The target is an ECF subfamily RNA polymerase sigma-24 subunit from Clostridium, or possibly one domain of it. Its binding site spans a helical surface of mixed hydrophobic and charged residues, together with a loop from further along the chain.

Target sequence: MNIEKLVKKATKGNKDAFVELMKIYERDMYNLTRYMLGNNEATYDVVQDTILTVYEKISTLKNPSSFKSWLLKIVVNKSKSELSKQNKIIYLENSIEIPIIDKDLEKIELMSLVSNLPDDFKSVIILFYFNDLSYKEISEILDIPEGTVKSRLFRGKEILHKIIYMEEDKANGKG

The binder was a nanobody, numbered here sequentially rather than by an antibody scheme.

Starting sequence: QVQLQESGGGLVQPGGSLRLSCAASGTFLLFRSMGWYRQAPGKERELVASIIGFSIEDYAESVEGRFTISRDNVKNTLYLQMNSLKPEDTAMYYCRDHYKGSWGQGTQVTVSS

Co-folded model of the target and the binder:
Amino acid sequence: MNIEKLVKKATKGNKDAFVELMKIYERDMYNLTRYMLGNNEATYDVVQDTILTVYEKISTLKNPSSFKSWLLKIVVNKSKSELSKQNKIIYLENSIEIPIIDKDLEKIELMSLVSNLPDDFKSVIILFYFNDLSYKEISEILDIPEGTVKSRLFRGKEILHKIIYMEEDKANGKG
Amino acid sequence: QVQLQESGGGLVQPGGSLRLSCAASGTFLLFRSMGWYRQAPGKERELVASIIGFSIEDYAESVEGRFTISRDNVKNTLYLQMNSLKPEDTAMYYCRDHYKGSWGQGTQVTVSS
């Protein structure tokens, strides 16, 4: 299956191609949203809004090879908008945990560690390692310089390495 | 203005099965994020199963392997097939439209010997 061929069909109104594209990317959309929102129930709203926006705007996409970065930029923008709303709701508690969709045990453990990163590092780590985006693509999605992407990835990796090293020390009894 | 109506609850023996239905009006369910929730007496409402977008299904650990969420786009109806029911599954079950939507009125499921 060729992603660019699916994108071309979807941009011309082919509904089956659109559905197939969403099935390919909806887990990435959900996970990115969930981690940006801190396991917040509003994740469902943002994913739904994203699917609707993609359906409405996909005919405006000029370069099919840019679909993934275009899509993830919509996810990031809607997630940032939702975070802005949540900051205005002081003293409200997030009441319902949402599930982790990917059931791969190693991936679940890594995502748990990533979820503890400060927001700035979390986004770049997720986009780079879990969505396989280039520094340039991440720079465009997050509206930050490539140098900032690189430094945040480096710092995020350092934090993760410290966490993993401390877990290994506990397991080995190095106290 | 989404309206949700649950049905299919009732009294069953342990090990029995029920299928809950949630008829929706005022919207199409095609790729809408939907969920089934339950609330046992004295407990907080909890997510049981969700369908997200077109194909993502997820389940609470306590019901995984026993419950199946599904959606019929022609009938505009969400389902929860509940097998191997346990007394711990006794609760009021609610359908929810996650997209800034509403809750249904609920349907009671009682599992007792």
């Amino acid at each position: 299956m060729n992603i660019e061929k699916l994108v071309k069909k979807a941009t011309k109104g082919n509904k089956d191609a659109f559905v197939e594209l969403m099935k390919i990317y909806e887990r990435d959309m959900y996970n990115l949203t969930r981690y940006m929102l801190g396991n917040n129930e509003a994740t469902y709203d943002v994913v739904q809004d994203t699917i609707l926006t993609v359906y409405e705007k996909i005919s405006t996409l000029k370069n099919p090879s840019s679909f993934k970065s275009w899509l993830l930029k919509i996810v990031v923008n809607k997630s940032k908008s939702e975070l802005s709303k949540q900051n205005k709701i002081i003293y409200l508690e997030n009441s319902i945990e949402i599930p982790i969709i990917d059931k791969d045990l190693e991936k679940i453990e890594l995502m748990s560690l990533v979820s503890n990163l400060p927001d700035d590092f979390k986004s770049v780590i997720i986009l780079f390692y879990f969505n396989d985006l280039s520094y340039k693509e991440i720079s465009e999605i997050l509206d930050i310089p490539e140098g900032t992407v690189k430094s945040r990835l480096f710092r995020g990796k350092e934090i993760l390495h410290k966490i993993i090293y401390m877990e290994e020390d506990k397991a080995n009894g190095k106290g | 203005q989404v309206q949700l109506q649950e049905s299919g609850g009732g009294l069953v023996q342990p090990g029995g099965s029920l299928r809950l239905s949630c008829a929706a009006s005022g919207t199409f369910l095609l790729f809408r994020s939907m969920g089934w929730y339950r609330q046992a007496p004295g407990k907080e409402r909890e997510l049981v199963a969700s369908i997200i977008g077109f194909s993502i299904e997820d389940y609470a650990e306590s019901v995984e392997g026993r419950f199946t969420i599904s959606r019929d786009n022609v009938k505009n109806t969400l389902y929860l097939q509940m097998n191997s029911l346990k007394p711990e599954d006794t609760a009021m079950y609610y359908c929810r439209d996650h997209y800034k939507g509403s809750w249904g009125q609920g349907t009671q499921v009682t599992v007792s010997s």

All structures and binding outcomes below were computed, not measured. Each step made one mutation in the incumbent, the best design up to that point.

The predicted outcome of Phe31→Leu in CDR1, against the starting design, was a loss. The ring had rested on target Gln48, Ile51 and Leu52, whereas the variant could not be placed reliably. Keeping the side chain hydrophobic was evidently not enough.

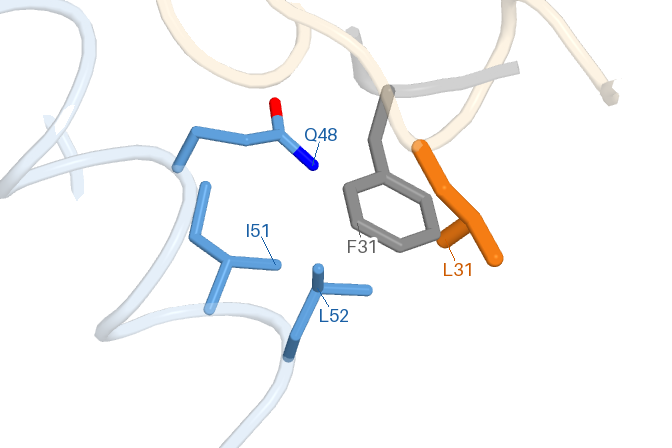
Phe31→Leu near Gln48, Ile51 and Leu52, with the old side chain gray, the new one orange and target residues blue. Only one of the repeated predictions is pictured each time, with dashes for its possible hydrogen bonds; the description keeps to bonds found in a majority of the models.

In predicted binding, the CDR3 variant His98→Thr underperformed the incumbent. Histidine had lain against target Tyr44, and the model found no dependable arrangement with threonine. A short, branched side chain may be a poor substitute for a flat ring against tyrosine.

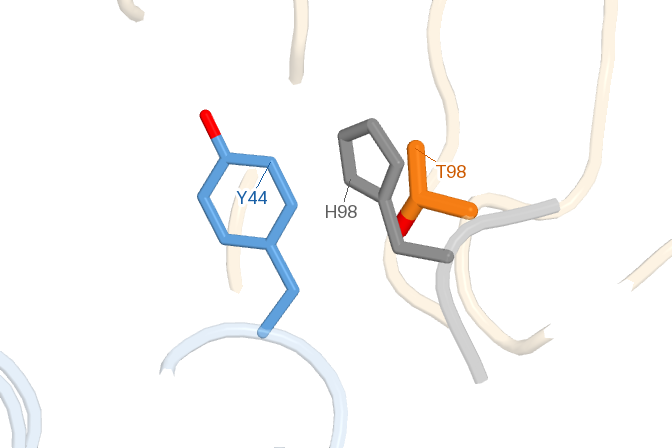
His98→Thr beside target Tyr44.

The modeled complex suggested that Arg32→Met, in CDR1, left binding about the same. Arginine had packed on target Gln48, which methionine only grazed. The nanobody shifted, bringing its Phe31 against target Phe18 and Tyr55 but breaking the salt bridge from its Arg96 to target Glu41. These changes may have offset each other, and arginine stayed.

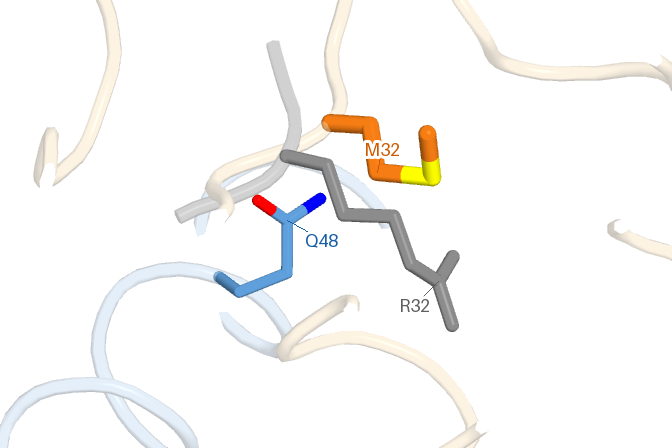
Arg32→Met beside target Gln48.

With Ile56→Arg in CDR2, predicted binding dropped sharply. Isoleucine had nestled among target Glu26, Arg27 and Ile101, and the variant's placement was uncertain. Although arginine might have paired with Glu26, it plausibly suffered from its length and from the like charge of Arg27.

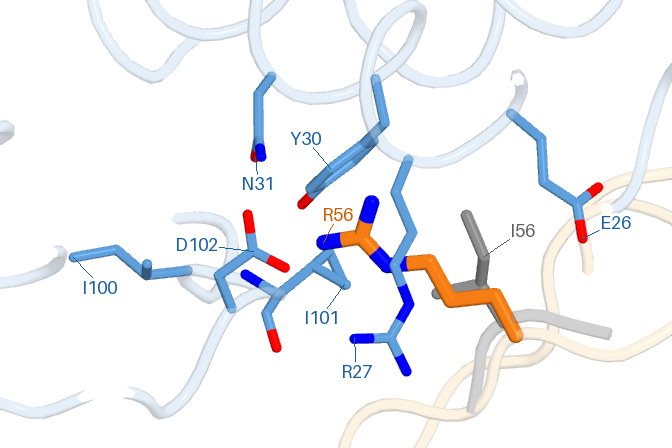
Ile56→Arg, overlaid on the earlier pose, with target residues including Glu26, Arg27 and Ile101.

For Phe54→Leu, also in CDR2, the computed result was a loss. Phenylalanine had covered target Val19, Met22, Lys23 and Ile51 while its backbone hydrogen-bonded to Glu26. No trustworthy complex emerged with leucine, which was probably too small to span this largely nonpolar patch.

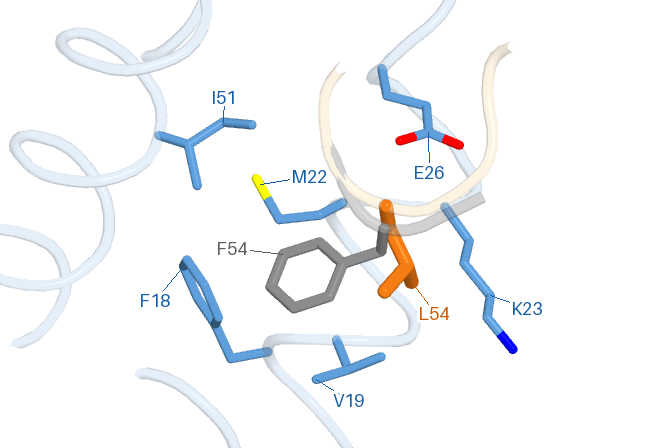
Phe54→Leu among target residues including Val19, Met22, Lys23 and Ile51.

The CDR3 variant Tyr99→Lys paralleled the incumbent in predicted binding. Tyrosine had packed along target Asp45, Gln48 and Asp49, with a hydrogen bond to the last. Lysine formed a salt bridge to Asp49 instead, apparently an even trade for the lost packing, and was not adopted.

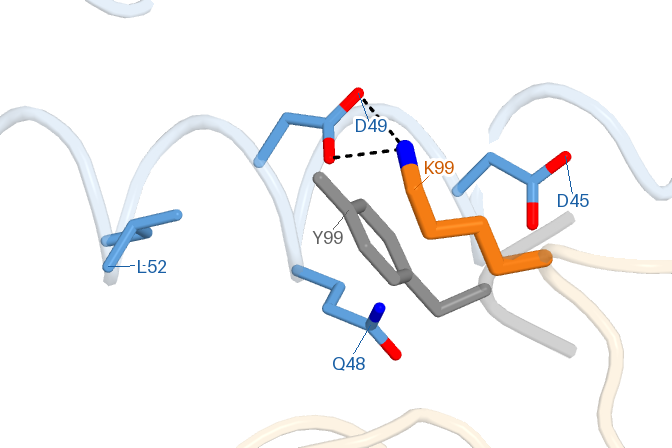
Tyr99→Lys near target Asp45, Gln48, Asp49 and Leu52.

Modeling indicated that Ser55→His, in CDR2, greatly loosened binding. Serine had touched target Lys23 and held Glu26 through both its backbone and its hydroxyl. The variant had no well-defined position on the target, perhaps because an imidazole could not fit where the small hydroxyl had bonded.

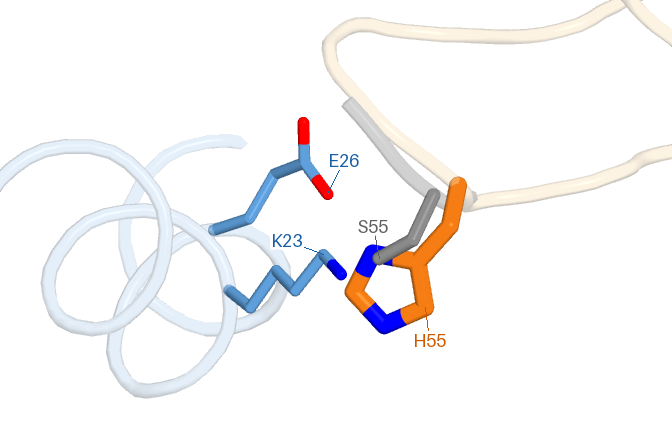
Ser55→His near target Lys23 and Glu26.

Given Arg32→His, expected binding fell. Arginine's contact with target Gln48 gave way to an uncertain complex. Since uncharged methionine had been tolerated, the position may prefer a long, flexible side chain to a ring, though the contacts did not establish this.

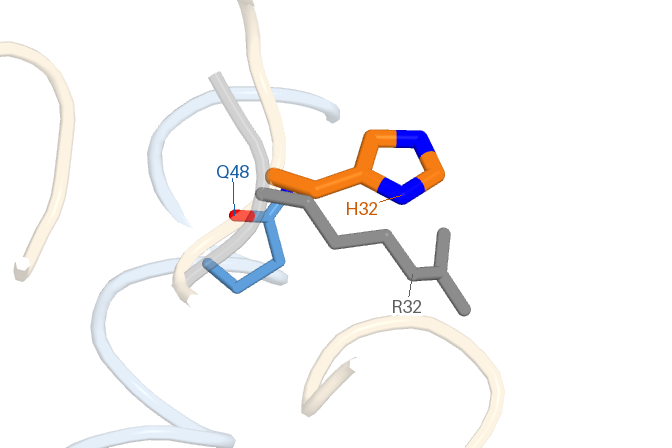
Arg32→His beside target Gln48.

The predicted outcome of Ser55→Tyr was a large loss. As with histidine, no credible arrangement replaced serine's hydrogen bonds to target Glu26. Tyrosine also has a hydroxyl, but carries it much further from the backbone, so both results pointed to a lack of room.

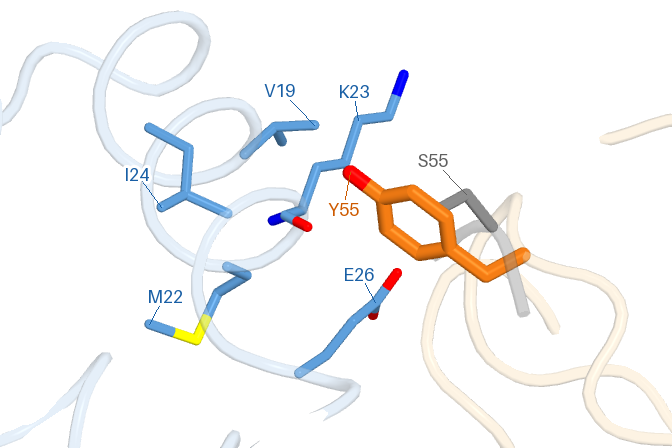
Ser55→Tyr, overlaid on the earlier pose, with target residues including Met22, Lys23 and Glu26.

Ser33→Thr, in CDR1, roughly matched the incumbent in computed binding. Threonine preserved the packing on target Tyr44 and the backbone hydrogen bond to Gln48, although binder Tyr99 no longer packed on target Asp49. The extra methyl group seemed tolerable but unrewarding, and serine remained.

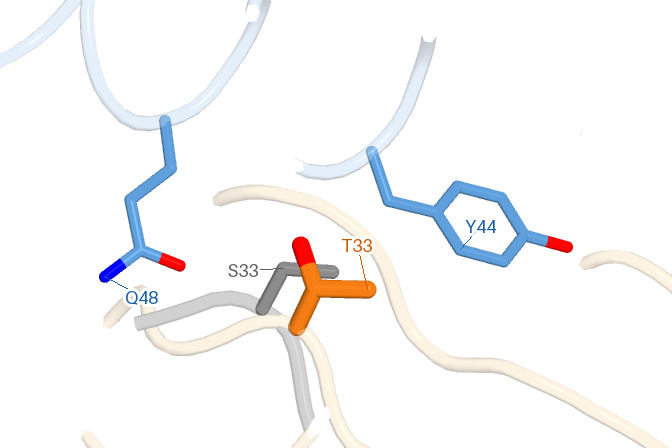
Ser33→Thr near target Tyr44 and Gln48.

The model suggested that Asp58→Asn, in CDR2, tightened binding. Aspartate had rested on Pro99 of the target loop and formed a salt bridge with Lys103. Asparagine gave up that bridge but packed on both Pro99 and Ile101. A neutral amide costs less to strip of water than a carboxylate, which may have suited these nonpolar neighbors. This variant became the incumbent.

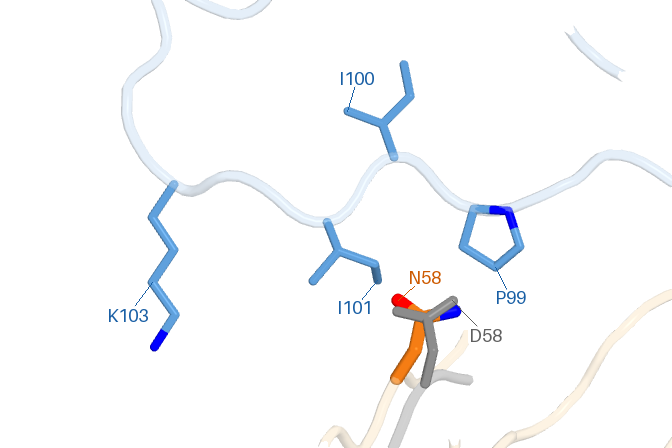
Asp58→Asn near target Pro99, Ile100, Ile101 and Lys103.

With Phe31→Val, predicted binding rose. Valine surrendered the ring's packing on target Gln48, Ile51 and Leu52, and made a backbone hydrogen bond to Gln48. The nanobody resettled, so that its Leu30 reached target Phe18 and Tyr55 and its Ser33 gained a hydrogen bond to Gln48, while its Ser33 and Ile52 lost some packing. The benefit probably came from this repositioning, which a compact, β-branched residue may allow more readily than leucine. Valine was carried forward alongside Asn58.

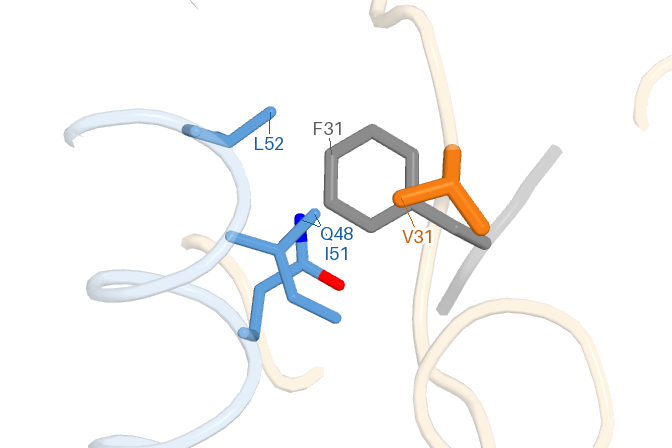
Phe31→Val near target Gln48, Ile51 and Leu52.

Against this new incumbent, the computed outcome of Val31→Asn was a loss. Asparagine lacked valine's backbone bond to target Gln48 and merely brushed Gln48 and Ile51. The binder moved again, regaining some earlier packing but losing its Leu30 contacts and its Ser33 backbone bond. Small size alone thus seemed insufficient, and valine's shape or nonpolar character probably mattered too.

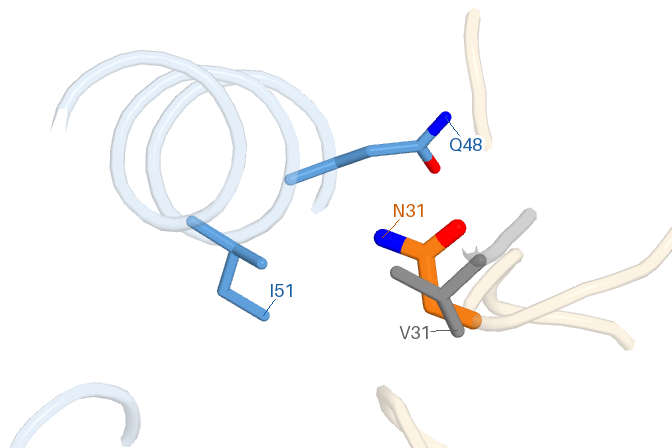
Val31→Asn near target Gln48 and Ile51.

The Ser33→Asp variant fell far short of the incumbent in predicted binding. Serine had engaged target Gln48 through backbone and side chain. Aspartate lost the backbone bond, yet hydrogen-bonded to target Tyr30 and Gln48 and packed on both and on Tyr44. The accompanying shift cost two framework residues their contacts, Tyr37 with target Glu41 and Leu47 with target Tyr44 and Ile98. Unlike neutral threonine, aspartate may also have paid for burying a charge near an acidic helix.

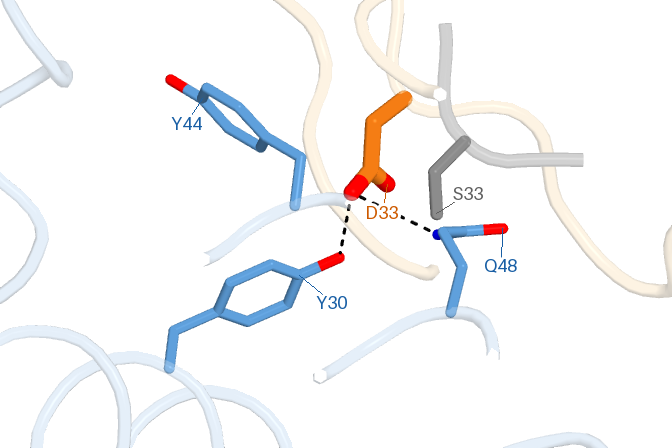
Ser33→Asp among target Tyr30, Tyr44 and Gln48.

In the modeled complex, Arg96→Gln in CDR3 weakened binding. Arginine's salt bridge to target Glu41 disappeared, and glutamine found no lasting partner. Binder Tyr99 gained contacts, but binder Ser50 and Leu47 lost theirs with target Tyr44 and Ile98, respectively. The positive charge probably helped seat the nanobody on this acidic stretch.

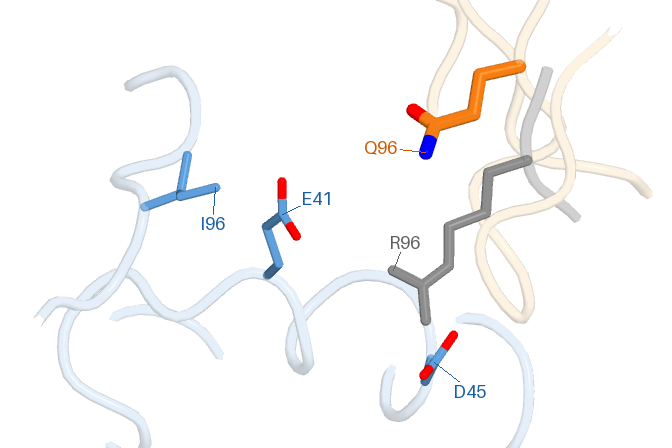
Arg96→Gln near target Glu41, Asp45 and Ile96.

Given Ser50→Gly in CDR2, predicted binding stayed about level. Serine had packed against and hydrogen-bonded to target Tyr44, which glycine scarcely reached. Two framework contacts also lapsed, but binder Asn58 bonded to the backbone of target Pro99 and binder Glu64 paired with target Lys103, possibly in compensation. Serine was retained.

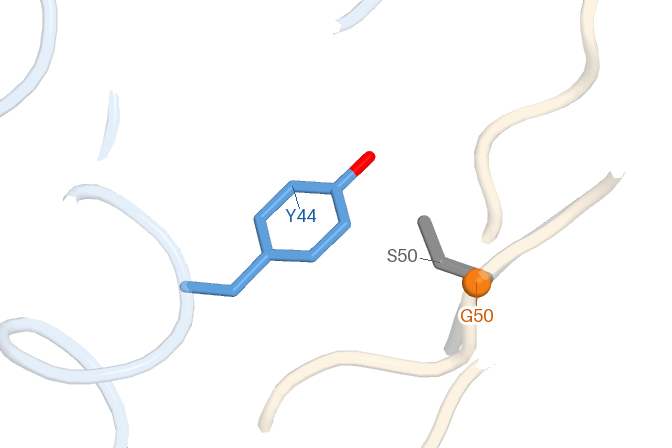
Ser50→Gly beside target Tyr44.

The predicted outcome of Tyr99→His was a wash. Tyrosine by then rested on target Leu52, and histidine kept that contact while adding Gln48. As with lysine earlier, the position seemed to accept different chemistry, and the incumbent stood.

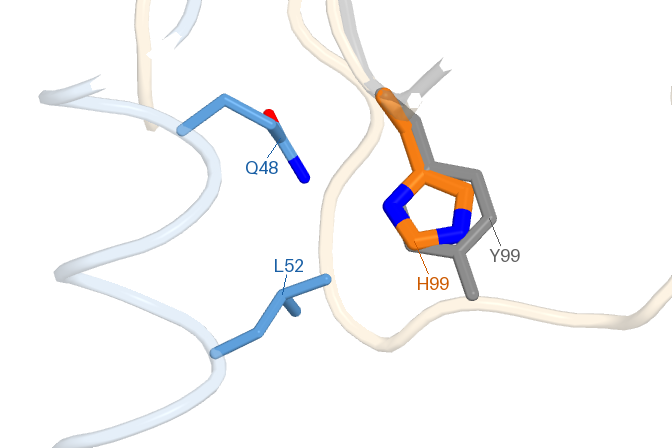
Tyr99→His near target Gln48 and Leu52.

The best design overall was Phe31→Val/Asp58→Asn. It was predicted to bind far better than the starting nanobody, with moderate confidence in the modeled interface.

Final sequence: QVQLQESGGGLVQPGGSLRLSCAASGTFLLVRSMGWYRQAPGKERELVASIIGFSIENYAESVEGRFTISRDNVKNTLYLQMNSLKPEDTAMYYCRDHYKGSWGQGTQVTVSS

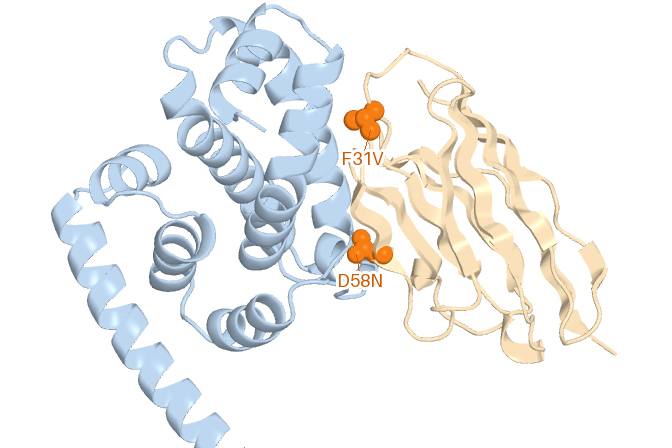
The final complex, with the target pale blue, the binder pale orange and the side chains changed from the start as orange spheres.

On this target, the predictions favored a CDR2 that fitted closely around Glu26, with an aromatic ring at binder position 54 over target Val19 and Met22, a small hydroxyl at 55 and a nonpolar side chain at 56. They favored neutral asparagine at 58 beside the target loop, arginine at 96 opposite target Glu41, and histidine at 98 against target Tyr44. In CDR1 they preferred valine at 31, with binder Leu30 lying on target Phe18 and Tyr55, and a small, neutral residue at 33 bonding to target Gln48.

Binder positions 50 and 99 tolerated the replacements tried, and 32 accepted methionine but not histidine. The predictions weighed most heavily against bulky rings at 55, arginine at 56 and aspartate at 33, and also against leucine or asparagine at 31, leucine at 54, glutamine at 96 and threonine at 98.